The target was a nitroreductase from Actinomycetes.

Target sequence: MSLSPRSLSLWYQRKMNERTVTRIRNKSGSMWGMEMLILRTTGRRSGLVRETPLSWFADGDHWLVVASGGGDRNPDWFANLTANPGGVSVERHGEAPVAVRPVVLDADERATAWNRVVEAQPRYAKYQKKSSREYPLVKLVASQ

Starting minibinder: GLTPEQQREKERQLAALLRKIDKLIDKMVEVKSEDAYDAVAEAAEAGIDELAEDDDVSELSDEALRIARQLVRNLQRYRRVVNLD

All structures and binding changes here were computed predictions, not laboratory measurements.

The first mutant was L14→F/I21→V/I67→L. Binder L14 had rested on target L3, I21 on target W11, and I67 on target L3 and L8. Predicted binding deteriorated sharply versus the starting design, which served as the baseline until a mutant surpassed it. No reliable complex emerged. These hydrophobic contacts may have depended on shape, but no single substitution could be blamed.

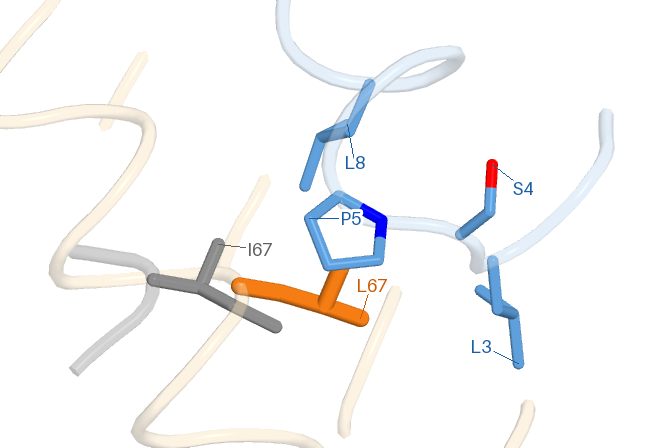
I67→L near target L3, P5 and L8, with the old side chain gray, the new one orange and target residues blue. The close-ups each come from a single predicted structure, whose polar contacts are dashed; some don't hold up in repeat predictions, and the text doesn't count them.

V82→W replaced a valine in binder helix 3 that lay against target P53. Predicted affinity worsened greatly. The binder could not be placed with confidence, perhaps because the indole needed more room than the site offered.

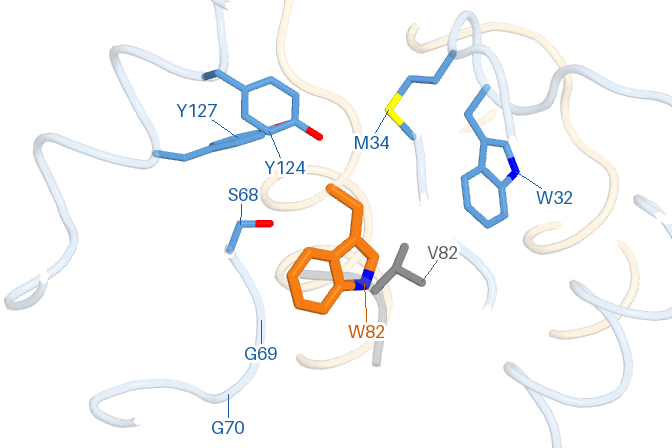
V82→W laid onto the earlier pose, near target W32, M34, Y124 and Y127.

I25→V shortened a helix 1 side chain touching target W11, K15, M16 and R19. With valine introduced, modelled affinity fell steeply. No dependable pose remained, suggesting that this patch required a longer reach.

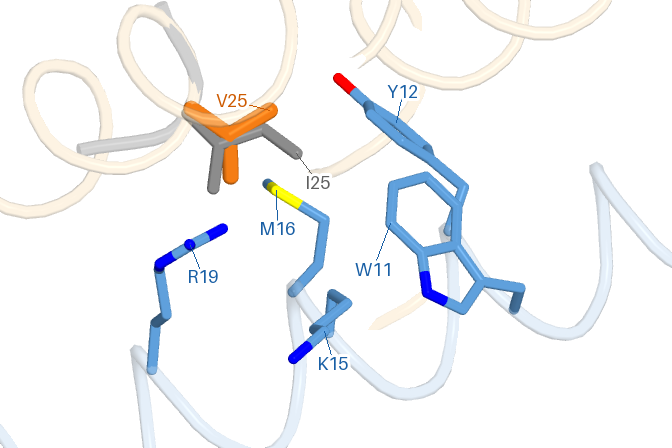
I25→V among target W11, Y12, K15, M16 and R19.

E34→L, in binder helix 2, removed a salt bridge to target R123. For this mutant, predicted association was favored, and it became the baseline. Leucine nestled against target W32, M34 and R123, and its backbone hydrogen-bonded to that of W32. Covering these nonpolar surfaces apparently outweighed losing the charge pair and some packing by binder E30 and R79.

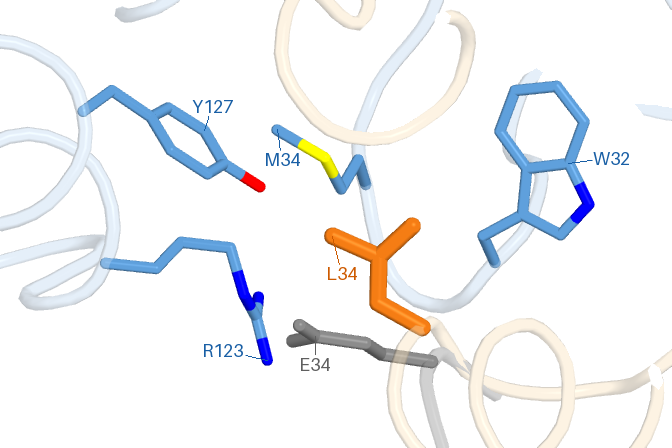
E34→L beside target W32, M34 and R123.

I21→R put a charge where binder helix 1 met target W11. Computed binding deteriorated severely versus the baseline. No credible arrangement was found; arginine probably made a poor replacement for compact hydrocarbon against that ring.

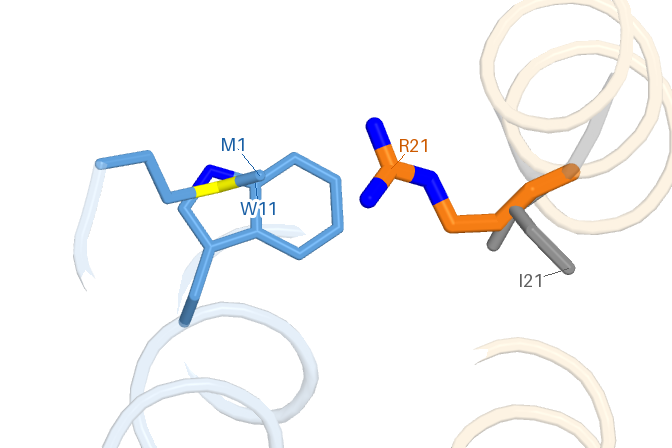
I21→R near target M1 and W11.

Next came L18→M/D22→W/D85→T. Binder L18 had touched target M1 and W11, D22 had formed salt bridges with target K15 and R19, and D85 had grazed target D76. Expected affinity worsened drastically, leaving no trustworthy pose. Losing the salt bridges was a plausible cause, though the substitutions were not separated.

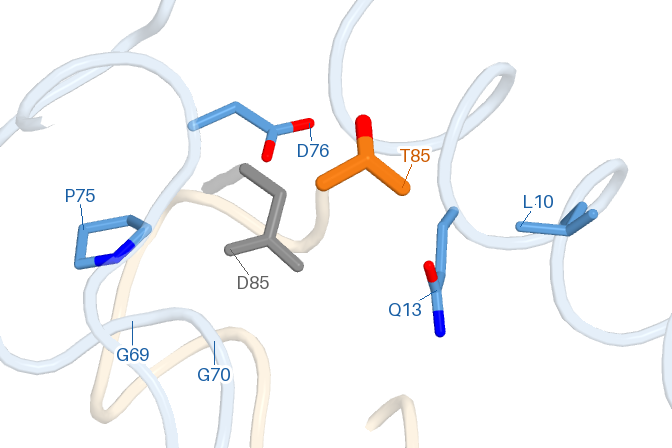
D85→T near target Q13, P75 and D76.

I25→L/K32→G/L34→Q altered binder I25, which lay on target W11, K15 and M16; K32, which brushed target W32 and G33; and L34, which covered target W32, M34 and R123. With these introduced, predicted affinity plunged. The binder's placement became uncertain. Altered branching, a looser loop or added polarity could each have contributed.

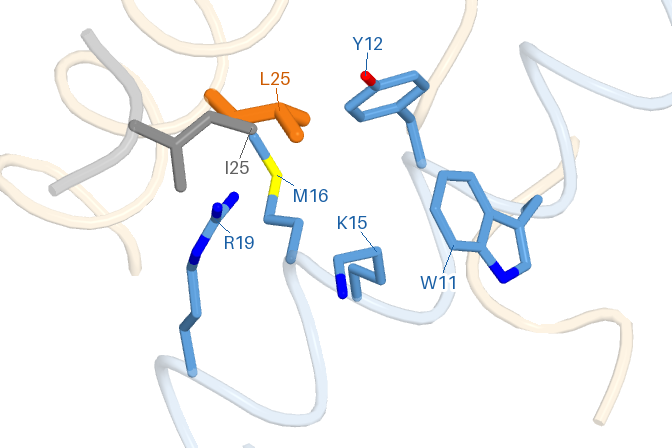
I25→L among target W11, Y12, K15, M16 and R19.

In D22→Q/E30→Y/L84→Y, binder D22 had paired with target K15 and R19, E30 had paired with target R23, and L84 had scarcely reached target T52. For this mutant, modelled association was strongly disfavored. No convincing complex formed, possibly because two acids facing a basic stretch of target helix were gone, although the bulkier residue 84 could also have mattered.

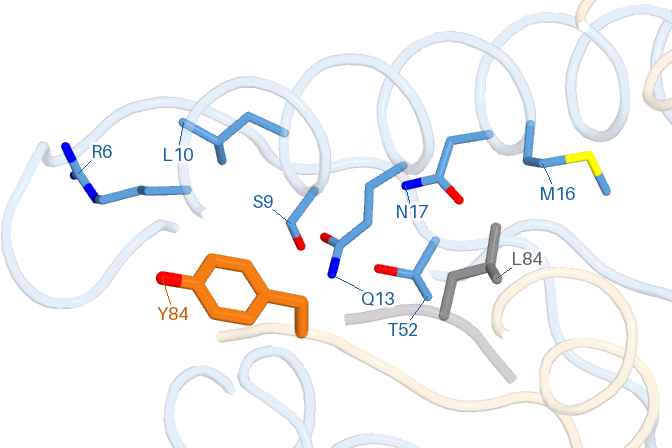
L84→Y laid onto the earlier pose, near target L10, Q13 and T52.

I25→M replaced the binder isoleucine lying on target W11, K15 and M16. Predicted binding improved, and the substitution joined E34→L in the baseline. Methionine kept those partners and added target Y12 and R19, while binder D22 gained a backbone hydrogen bond to R19. A longer, flexible chain likely filled space that the branched ones could not.

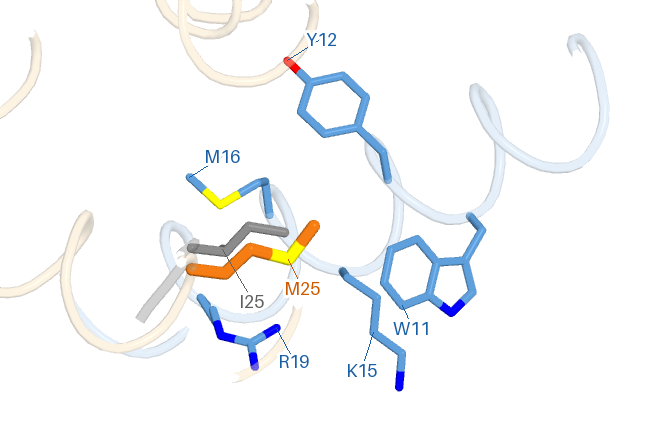
I25→M among target W11, Y12, K15, M16 and R19.

R79→P removed a positive charge in binder helix 3 that sat close to target R123. Computed affinity was maintained, and the baseline stood. The pose shifted, proline met target W32, and binder D35 paired with target R123. Relief of repulsion may have offset proline's usual cost in a helix.

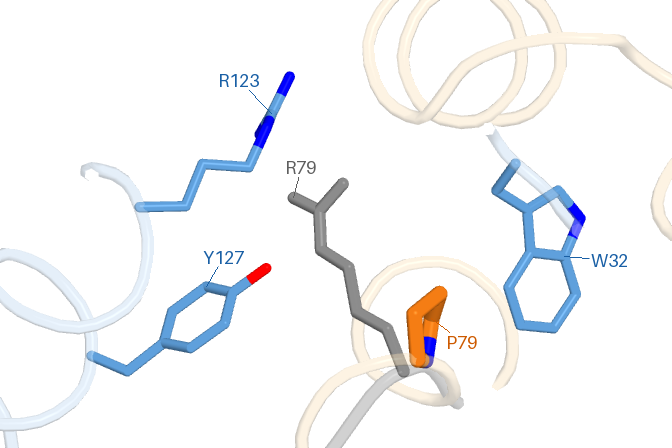
R79→P near target W32, R123 and Y127.

M25→Y exchanged the methionine spanning target W11, Y12, K15, M16 and R19 for an aromatic residue. With tyrosine introduced, expected affinity fell sharply. It retained only target M16 and R19 from that set and hydrogen-bonded to target T20. The binder shifted, its L14 leaving target L3 and its I21 leaving target W11. Reach alone seemed insufficient, as the rigid ring probably could not follow methionine's path.

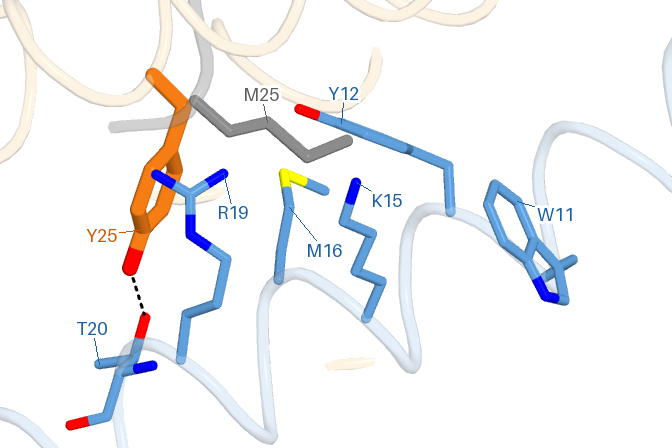
M25→Y near target W11, Y12, M16, R19 and T20.

Y78→F deleted the hydroxyl of a helix 3 tyrosine that hydrogen-bonded to target N17 and T20 and also contacted target Y12, M16 and W32. For this mutant, predicted association was disfavored relative to the baseline. The ring still touched target M16 and W32, but the hydrogen bonds vanished, suggesting that the hydroxyl had helped anchor it.

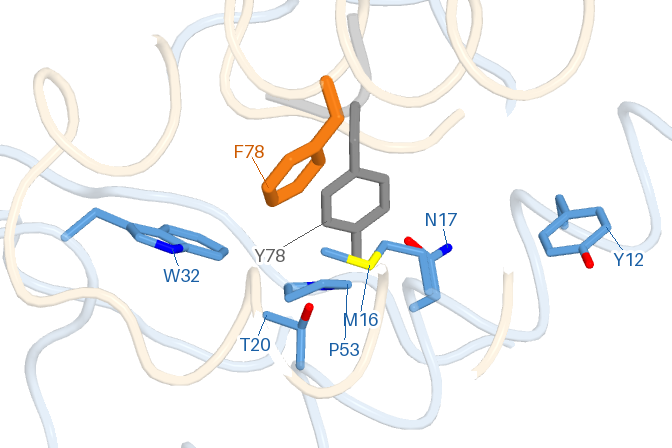
Y78→F near target Y12, M16, N17, T20 and W32.

In L14→I/L75→M/D85→Q, binder L14 had contacted target L3, L75 target Y12 and M16, and the terminal D85 target Y127. Modelled binding improved, and all three entered the baseline. I14 stayed on target L3 and M75 on target Y12. Q85 lay against target M34 and F57, with hydrogen bonds to the backbone of target W56 and from its own backbone to target Q121. Binder D38 also gained a salt bridge to target R123. A neutral side chain may have let the tail settle there, but this mutant alone could not apportion credit.

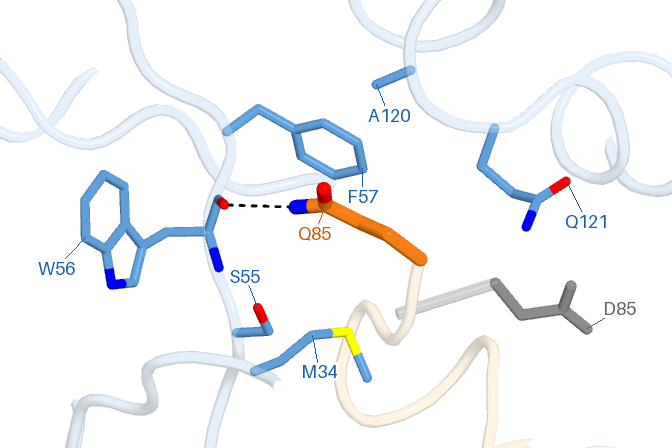
D85→Q near target M34, W56, F57 and Q121, with the old binder laid onto the new pose.

E59→A trimmed a helix 3 glutamate that had no persistent target partner. Predicted affinity was essentially unchanged, and the substitution was not kept. Alanine found no partner either, as suited a position outside the interface.

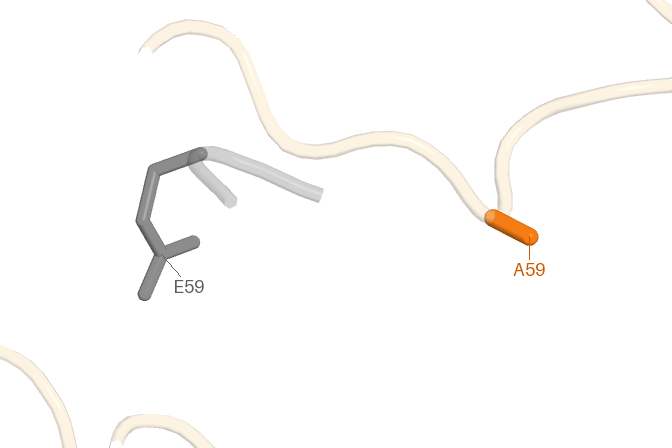
E59→A, with the old binder laid onto the new pose and no target residue near enough to draw.

M75→L restored the original residue where binder methionine touched target Y12. With leucine back, computed affinity fell, so methionine stayed. Leucine still met target Y12, but binder R80 lost hydrogen bonds to the backbone of target G69 and G70. The reversion isolated a contribution from M75, which the local contacts did not explain; it may have helped position helix 3.

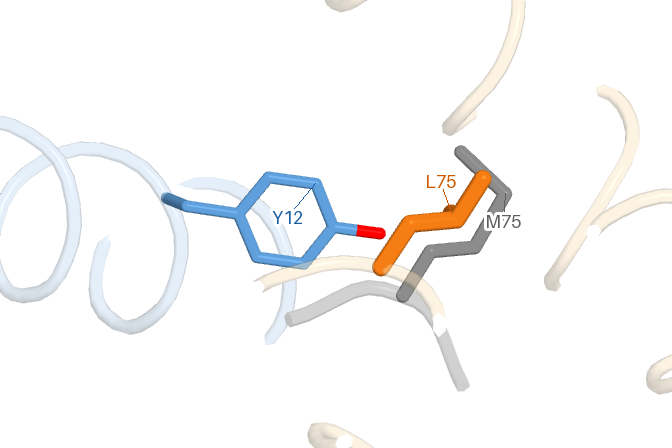
M75→L beside target Y12.

V29→M lengthened a helix 1 residue that touched target M16, R19 and M31 and made a backbone hydrogen bond to target R23. For this mutant, predicted association was on par with the baseline, which was retained. Methionine traded target M31 for W32 and kept the rest, apparently an even exchange.

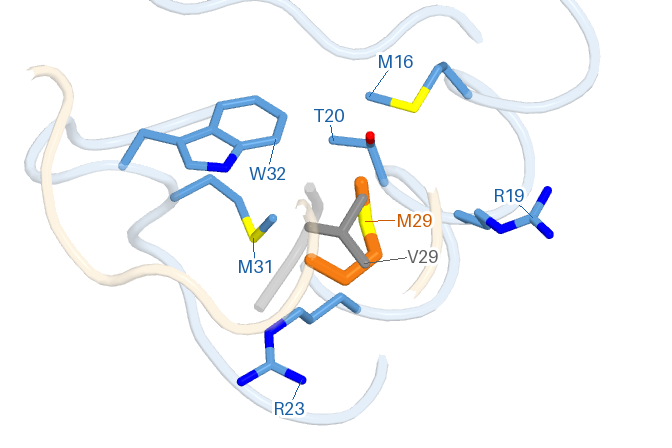
V29→M near target M16, R19, R23, M31 and W32.

The best design carried L14→I/I25→M/E34→L/L75→M/D85→Q. Its interface was confidently modelled, and its predicted binding was far better than at the start.

Final sequence: GLTPEQQREKERQIAALLRKIDKLMDKMVEVKSLDAYDAVAEAAEAGIDELAEDDDVSELSDEALRIARQLVRNMQRYRRVVNLQ

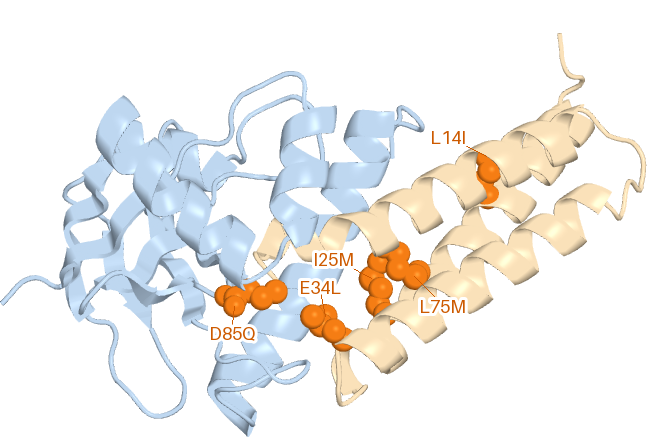
The final complex, with the target pale blue, the binder pale orange and side chains differing from the start as orange spheres.

Overall, the predictions favored well-fitted nonpolar side chains against the target helix bearing W11, Y12 and M16: flexible methionines at binder positions 25 and 75, and isoleucine at 21. They preferred tyrosine at binder 78, whose hydroxyl reached target N17 and T20, leucine over glutamate at binder 34 beside target M34, and a small valine at binder 82 against target P53.

The favored design also kept acids at binder 22, 26 and 30 facing target R19 and R23, nonpolar residues at 14, 18 and 67 against the target's N-terminal segment, and a terminal glutamine near target F57, though none of these was tested alone. The predictions argued against shortening binder residue 25, placing large rings at 25 or 82, putting arginine at 21, or removing the hydroxyl at 78.